Scientist: The target is a DUF1877 family protein from an unclassified Streptomyces: MNVSLFPLPVQEVLSGFGWVVSRFQALRQDESAEVCDLGEDSGIVESFFARIEAGDVAKLAVSGGALLGDDGFGMVCSYLTVSQVREVSELLSYLDLRQVMGAAPEVLEGVIRGRIPEGYLDDLKSTLIDLWKIYETASRGDMCIVQIYEG

The starting minibinder is: RRRRRYTFVYVIEYDDNDGSVTVTVDDADDDVDVVGVSVTPVVTGTVITFTIYSTFKFDDGQIVDVFRVFRRFRRKKNGRRRYYFIVDYDDV

The two are predicted to dock like this:
Amino acid sequence: MNVSLFPLPVQEVLSGFGWVVSRFQALRQDESAEVCDLGEDSGIVESFFARIEAGDVAKLAVSGGALLGDDGFGMVCSYLTVSQVREVSELLSYLDLRQVMGAAPEVLEGVIRGRIPEGYLDDLKSTLIDLWKIYETASRGDMCIVQIYEG
Amino acid sequence: RRRRRYTFVYVIEYDDNDGSVTVTVDDADDDVDVVGVSVTPVVTGTVITFTIYSTFKFDDGQIVDVFRVFRRFRRKKNGRRRYYFIVDYDDV
């Protein structure tokens, strides 16, 4: 399951599922668009947050926003309100990324049996940095965050 | 019947300058041989889709073909990027 996150003004979220999906498709054509692409690693990111006991607000960072709709074919869309985005952004700003990545052996031992591939941890750290940045961007702009799930 | 669970990591290197791609399979368990692996990248806008075919040989001589499709947003940076995809195979 792929997860993508991007900021969107509340007025556009209120335009509904169809509009939000059209904006997501436009992001696929725009090299300058700000999007956090978790790929299929969203569950791993949630496990990092669980291991460091970041609380229920941190769980919203990846998933659990209000359901906006689905297409009946494996795409689901949820969103966080402006206030939820601010709460998540503030929490993330207090987290020490080195402390978060320190949980990697415990998190990945349950997923990868044996040696962790060279460079994978750096890739995962880059993904977390992107997640942090998207929430900071949305918070500064008083925007929602849209969460797109694709099966 | 035998039940098997294996974890594979596809390591894909893609060069934005000429579109060249390489793929390797990093097998965490060492009890499966990678007979072959191929990858086909398709770029649509800022999204790259990797279609990966893999053929594995297990210790008992069984040969299995695995088909996977992975999608990522492509960021244009200095021409070369590595992608990592964790894959579980469960032979039921």

Every structure and binding effect here is computed, not measured.

In the first trial, I86→F replaces a binder strand residue resting against the target's V111, I112 and Y120. Is it likely to make the binder stickier?

Colleague: No, likely much less sticky, and the model finds no reliable binding position. A rigid aromatic ring may fit this hydrophobic patch less well than branched isoleucine.

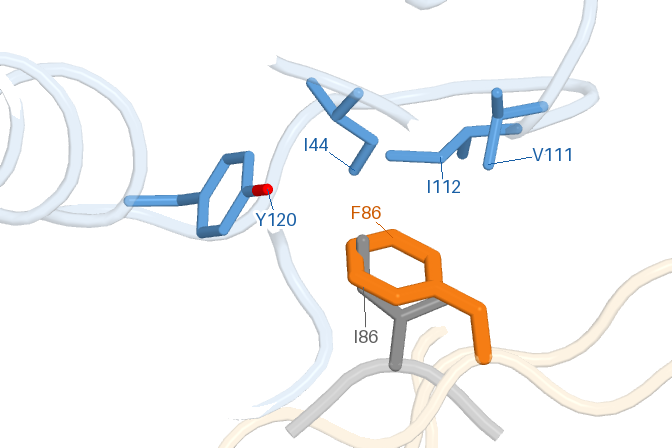
I86→F beside target I44, V111, I112 and Y120, with the old side chain gray, the new one orange and target residues blue. In every panel, a dashed line is a polar contact in that particular model; only those that persist from model to model count as bonds in the text.

Scientist: Binder R72, on a strand, lies against target D37 and G39, forming a salt bridge and a hydrogen bond with D37. Can the R72→H variant out-bind the running best, still the starting design?

Colleague: No, it is predicted to fall far short, with no dependable placement. Shorter and mostly uncharged, histidine probably cannot sustain the salt bridge.

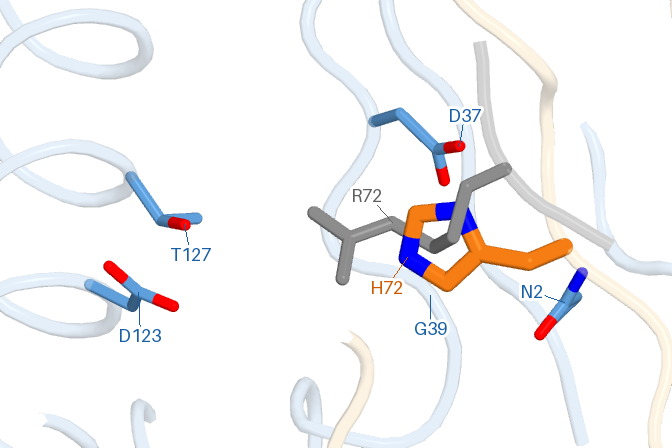
R72→H near target N2, D37 and G39.

Scientist: Next, Y84→H comes with I86→M. Binder Y84 hydrogen-bonds to the target's E118 backbone and touches G119, Y120 and D123, near I86's hydrophobic patch. Is the pair affinity-enhancing, affinity-reducing or affinity-neutral?

Colleague: Strongly affinity-reducing, by prediction, and the binding position becomes uncertain. A smaller polar ring and a flexible methionine could each loosen the packing, but their effects cannot be separated.

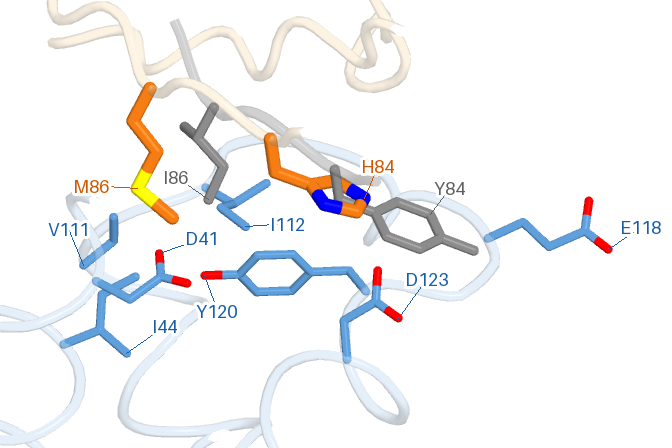
Y84→H and I86→M near target V111, I112, E118, Y120 and D123.

Scientist: Binder V47 leans on target R28 from a strand. Is V47→S likely to make the binder stickier?

Colleague: No, likely less sticky. Serine only grazes R28, suggesting that valine's nonpolar bulk matters. Binder T46 also loses target D30, and binder R72 swaps its D37 salt bridge for one with target D41.

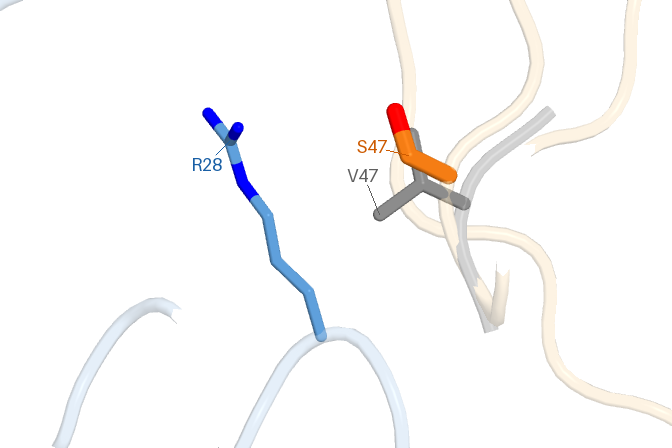
V47→S beside target R28.

Scientist: Binder R5 hydrogen-bonds through its backbone to target R113, while R72 pairs with target D37. Can a variant with R5→Q and R72→Y out-bind the running best?

Colleague: No, the prediction falls far short and yields no trustworthy complex. Losing the charge at 72 would fit the histidine result, though R5→Q may contribute.

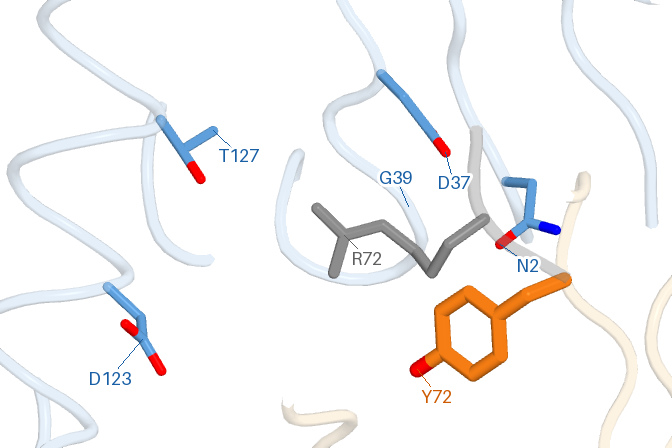
R72→Y near target N2, D37 and G39.

Scientist: Binder T7, in the first strand, just brushes target V111 and I112. How would you categorise T7→A?

Colleague: Affinity-neutral in the model. Alanine contacts V111 and forms a backbone hydrogen bond with target R113. Binder F8, V11 and V32 gain contacts while R5, D26 and R74 lose some, so the changes may cancel. T7 stays.

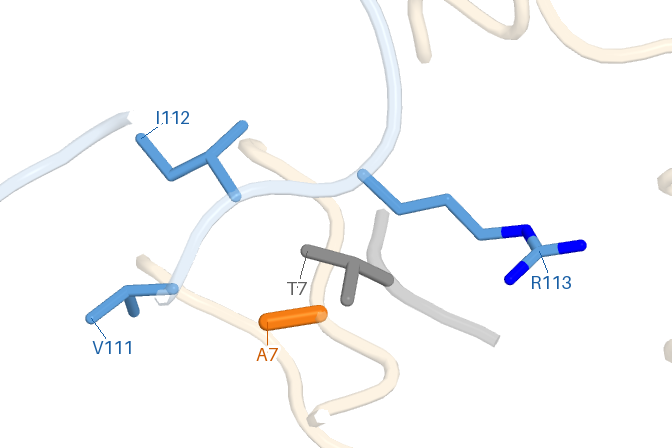
T7→A near target V111, I112 and R113.

Scientist: Binder T44, on a strand, skims target R28 and Q29. Is T44→L likely to make the binder stickier?

Colleague: No, likely about unchanged, so T44 stays. Leucine hardly reaches R28, and its extra hydrophobic surface seems to find nothing to cover.

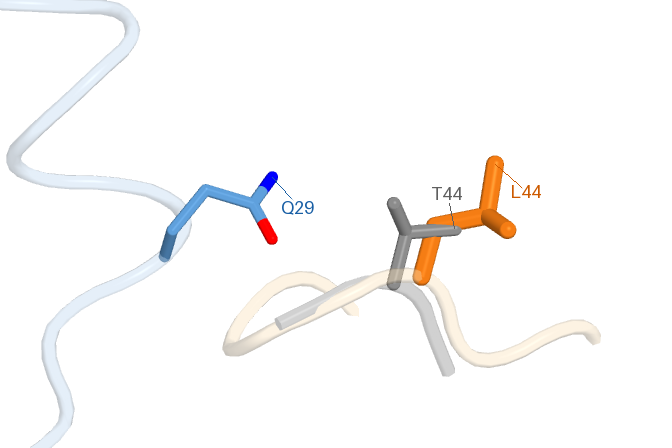
T44→L beside target Q29.

Scientist: Binder R71 makes a backbone hydrogen bond to target N2, but sits near the like charge of target R28. Can R71→L out-bind the running best?

Colleague: No, it is predicted to fall short, without a reliable pose. Leucine should remove the repulsion and could keep the backbone bond, so the contacts don't explain this loss.

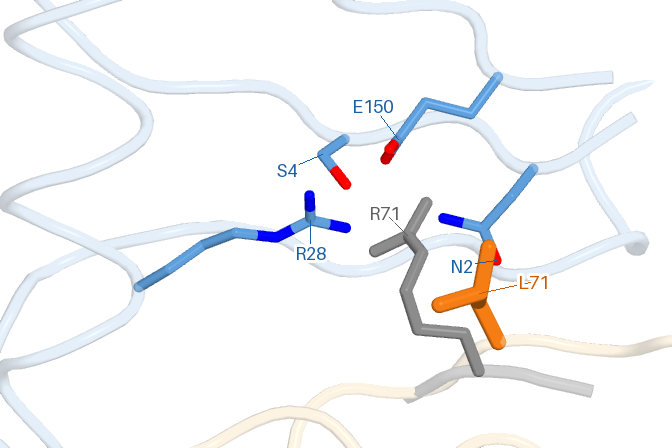
R71→L near target N2, S4, R28 and E150.

Scientist: Now R71→P alters that residue beside target N2, while G45→E replaces a binder loop glycine grazing target R28 and Q29. Which category fits?

Colleague: Sharply affinity-reducing, as modelled, with no convincing placement. Proline lacks a backbone NH and tends to disrupt strands, and the loop may need glycine's flexibility. Either could be responsible.

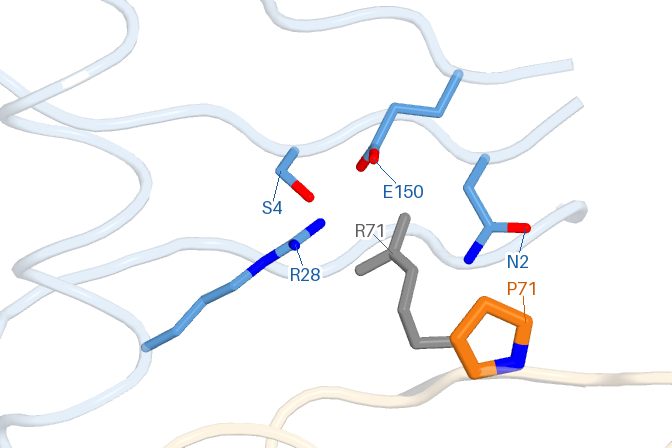
R71→P, laid onto the earlier design's pose, near target N2, S4 and R28.

Scientist: Binder D26, on a strand, forms a salt bridge with target R115 and touches P117. Are D26→S and G45→F, at the glycine near target R28, likely to make the binder stickier?

Colleague: No, likely far less sticky, and the pose is uncertain. Serine gives up the charge pair and phenylalanine may strain the loop, but neither is tested alone.

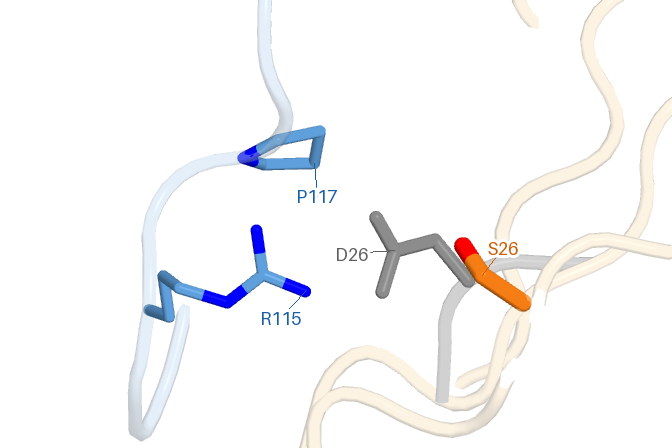
D26→S, laid onto the earlier design's pose, near target R115 and P117.

Scientist: Binder V9 rests on target P117 from the first strand. Can V9→T, with G45→A in the loop by target R28 and Q29, out-bind the running best?

Colleague: No, it falls short in the prediction. Threonine still touches P117, while alanine makes no lasting contact. Binder T46 loses its backbone-to-backbone bond with R28, and binder R74 its salt bridge with target E31. The loop may have shifted, although threonine's polarity could also hurt.

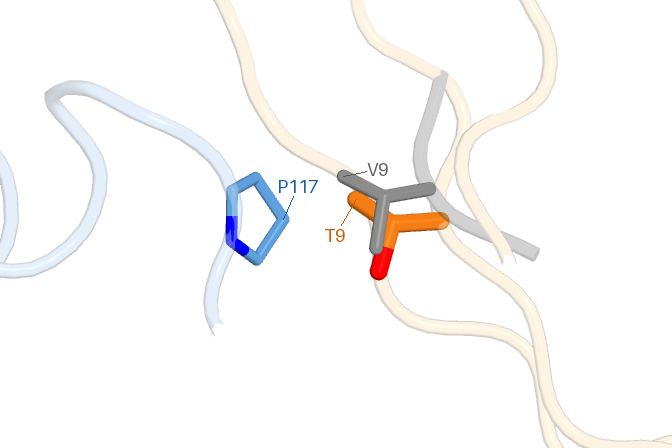
V9→T beside target P117.

Scientist: Binder R75, in a loop, hydrogen-bonds to the target's V35 backbone and pairs with D130; Y84 covers target G119, Y120 and D123. Categorise R75→F with Y84→G.

Colleague: Predicted to be heavily affinity-reducing, with no settled binding position. One substitution removes a charge and the other an entire ring, and both losses plausibly matter.

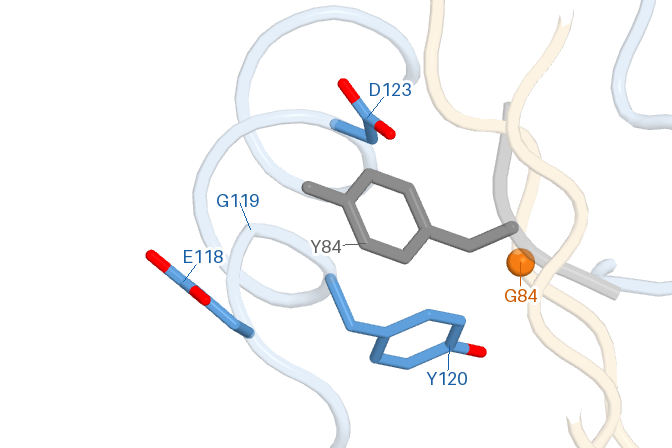
Y84→G near target E118, G119, Y120 and D123.

Scientist: Binder F73 sits against target F24, R28, V35 and D37, with a backbone hydrogen bond to D37. R82, on another binder strand, only brushes target D123. Are F73→H and R82→P likely to make it stickier?

Colleague: No, likely less sticky. Histidine gains a hydrogen bond to R28 but loses V35 and the D37 backbone bond, and proline remains marginal. Binder R75, K76 and K77 gain polar contacts, yet T46 loses its hydrogen bonds to R28. The site may prefer a nonpolar ring, or proline may distort its strand.

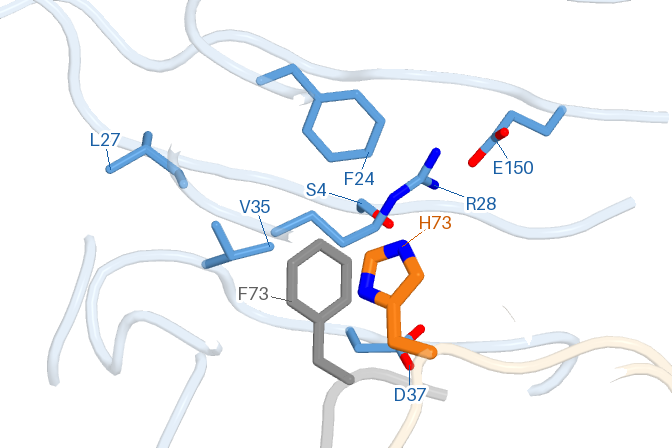
F73→H among target F24, R28, V35 and D37.

Scientist: Binder T46, in a loop, hydrogen-bonds to the target's R28 backbone and touches R28 through E31. Can T46→R out-bind the running best?

Colleague: Yes, it is predicted to, by a wide margin, and it becomes the running best. Arginine keeps the backbone-to-backbone bond with R28, lies along R28 and E31, and hydrogen-bonds to the target backbone at D30 and A33. Its long reach and hydrogen-bond donors probably suit this acidic loop's carbonyls.

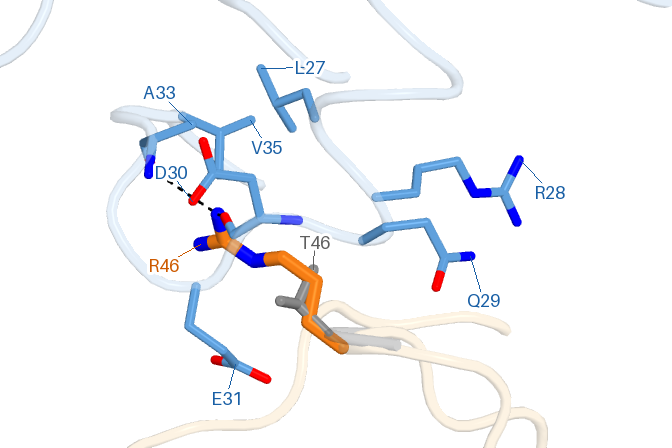
T46→R near target R28, Q29, D30, E31 and A33.

Scientist: From that design, R46→H replaces the arginine reaching target D30 and A33, and R82→Y replaces one skimming target E118 and D123. Which category?

Colleague: Strongly affinity-reducing in the model, with no credible pose. Histidine is probably too short to keep arginine's hydrogen bonds, though tyrosine may share the blame.

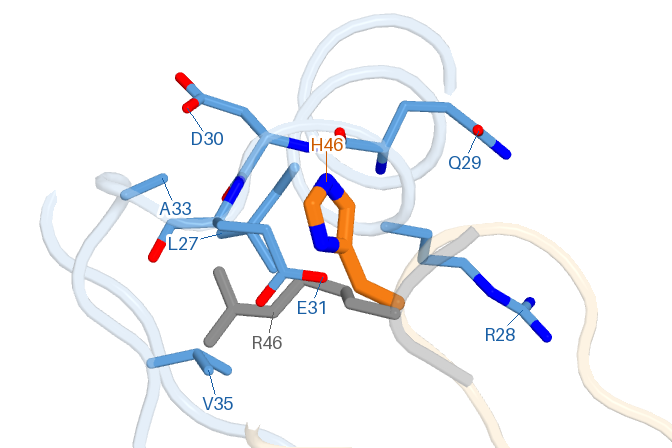
R46→H, laid onto the earlier design's pose, near target R28, D30, E31 and A33.

Scientist: Binder T44 still only grazes target R28 and Q29. Is T44→D likely to make the binder stickier?

Colleague: No, likely about the same, so it is not kept. Aspartate hydrogen-bonds to Q29, binder R46 reaches target L27, and binder R71 pairs with target E150. Together with the leucine result, this suggests a tolerant edge position.

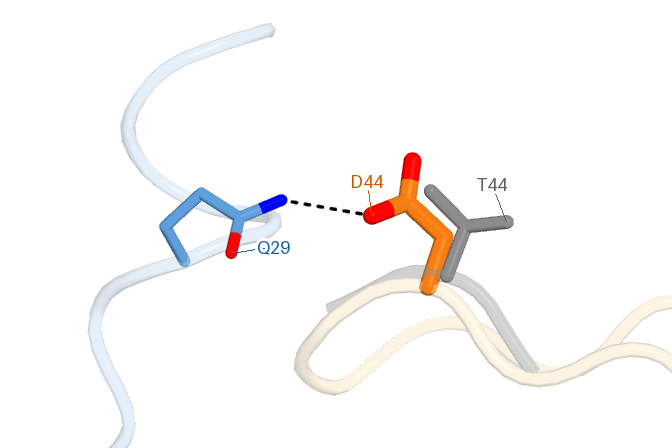
T44→D beside target Q29.

Scientist: Binder R72 still pairs with target D37 and touches G39, while R75 now just brushes target D123. Can R72→H with R75→G out-bind the running best?

Colleague: No, it is expected to fall far short, and its placement is unreliable. R72→H alone had a similar effect earlier, so the missing salt bridge may be enough to explain it.

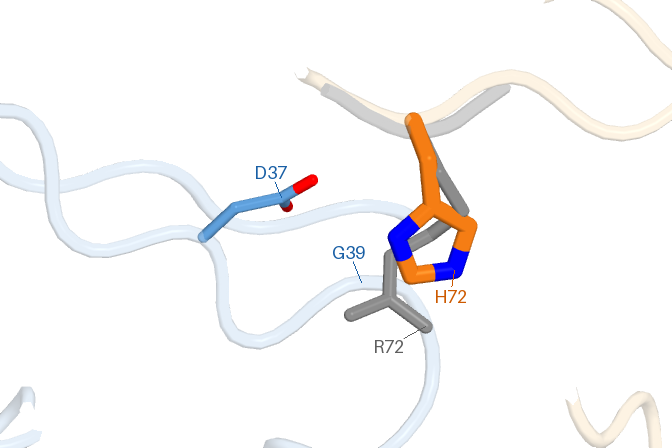
R72→H near target D37 and G39.

Scientist: Binder R74 forms a salt bridge from its loop to target E31. Y84 hydrogen-bonds to the target's E118 backbone and covers G119, Y120 and D123. Categorise R74→I with Y84→F.

Colleague: Affinity-enhancing, by prediction, and both are kept. Isoleucine makes no steady contact, but binder K77 takes over E31. Phenylalanine touches target P117 through Y120 and D123, while binder R82 now bonds to the E118 backbone. The ring seems to matter more than the hydroxyl, though neither substitution can be credited alone.

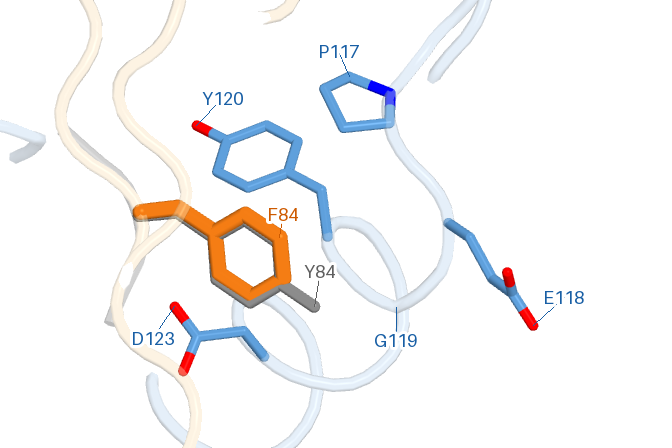
Y84→F near target P117, E118, G119, Y120 and D123.

Scientist: Which design is best overall, and what does this target want?

Colleague: The one carrying T46→R, R74→I and Y84→F, with a confidently modelled interface and predicted binding far above the start: RRRRRYTFVYVIEYDDNDGSVTVTVDDADDDVDVVGVSVTPVVTGRVITFTIYSTFKFDDGQIVDVFRVFRRFIRKKNGRRRYFFIVDYDDV

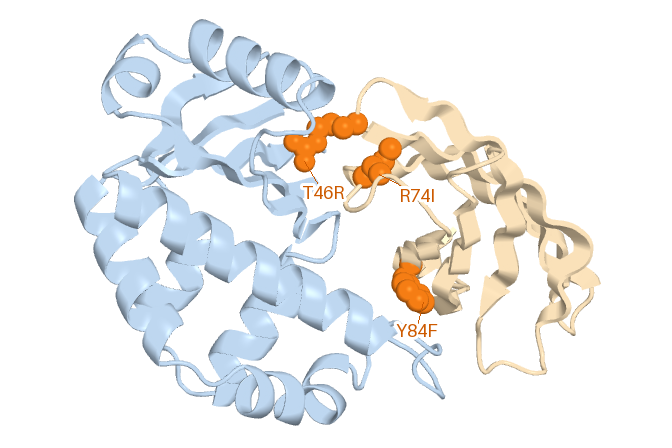
The final complex, with the target pale blue, the binder pale orange and side chains that differ from the start as orange spheres.

Colleague: The predictions favor long, positive side chains facing the target's acidic regions. Binder R46 reaches the backbone of D30 and A33, and binder R72 pairs with D37. Binder R75 meets D123 and D130, and K77 meets E31, though neither is tested alone.

They also favor well-fitted nonpolar residues: binder V47 against target R28, F73 against F24 and V35, a six-membered aromatic ring at 84 over P117 to Y120, and isoleucine at 86 against V111, I112 and Y120. Binder positions 7 and 44 tolerate the changes tried.

They argue against histidine at 72, serine at 47, leucine at 71 and phenylalanine at 86. Replacing binder G45 or putting proline into these strands also looks unfavorable, although that evidence comes only from paired substitutions.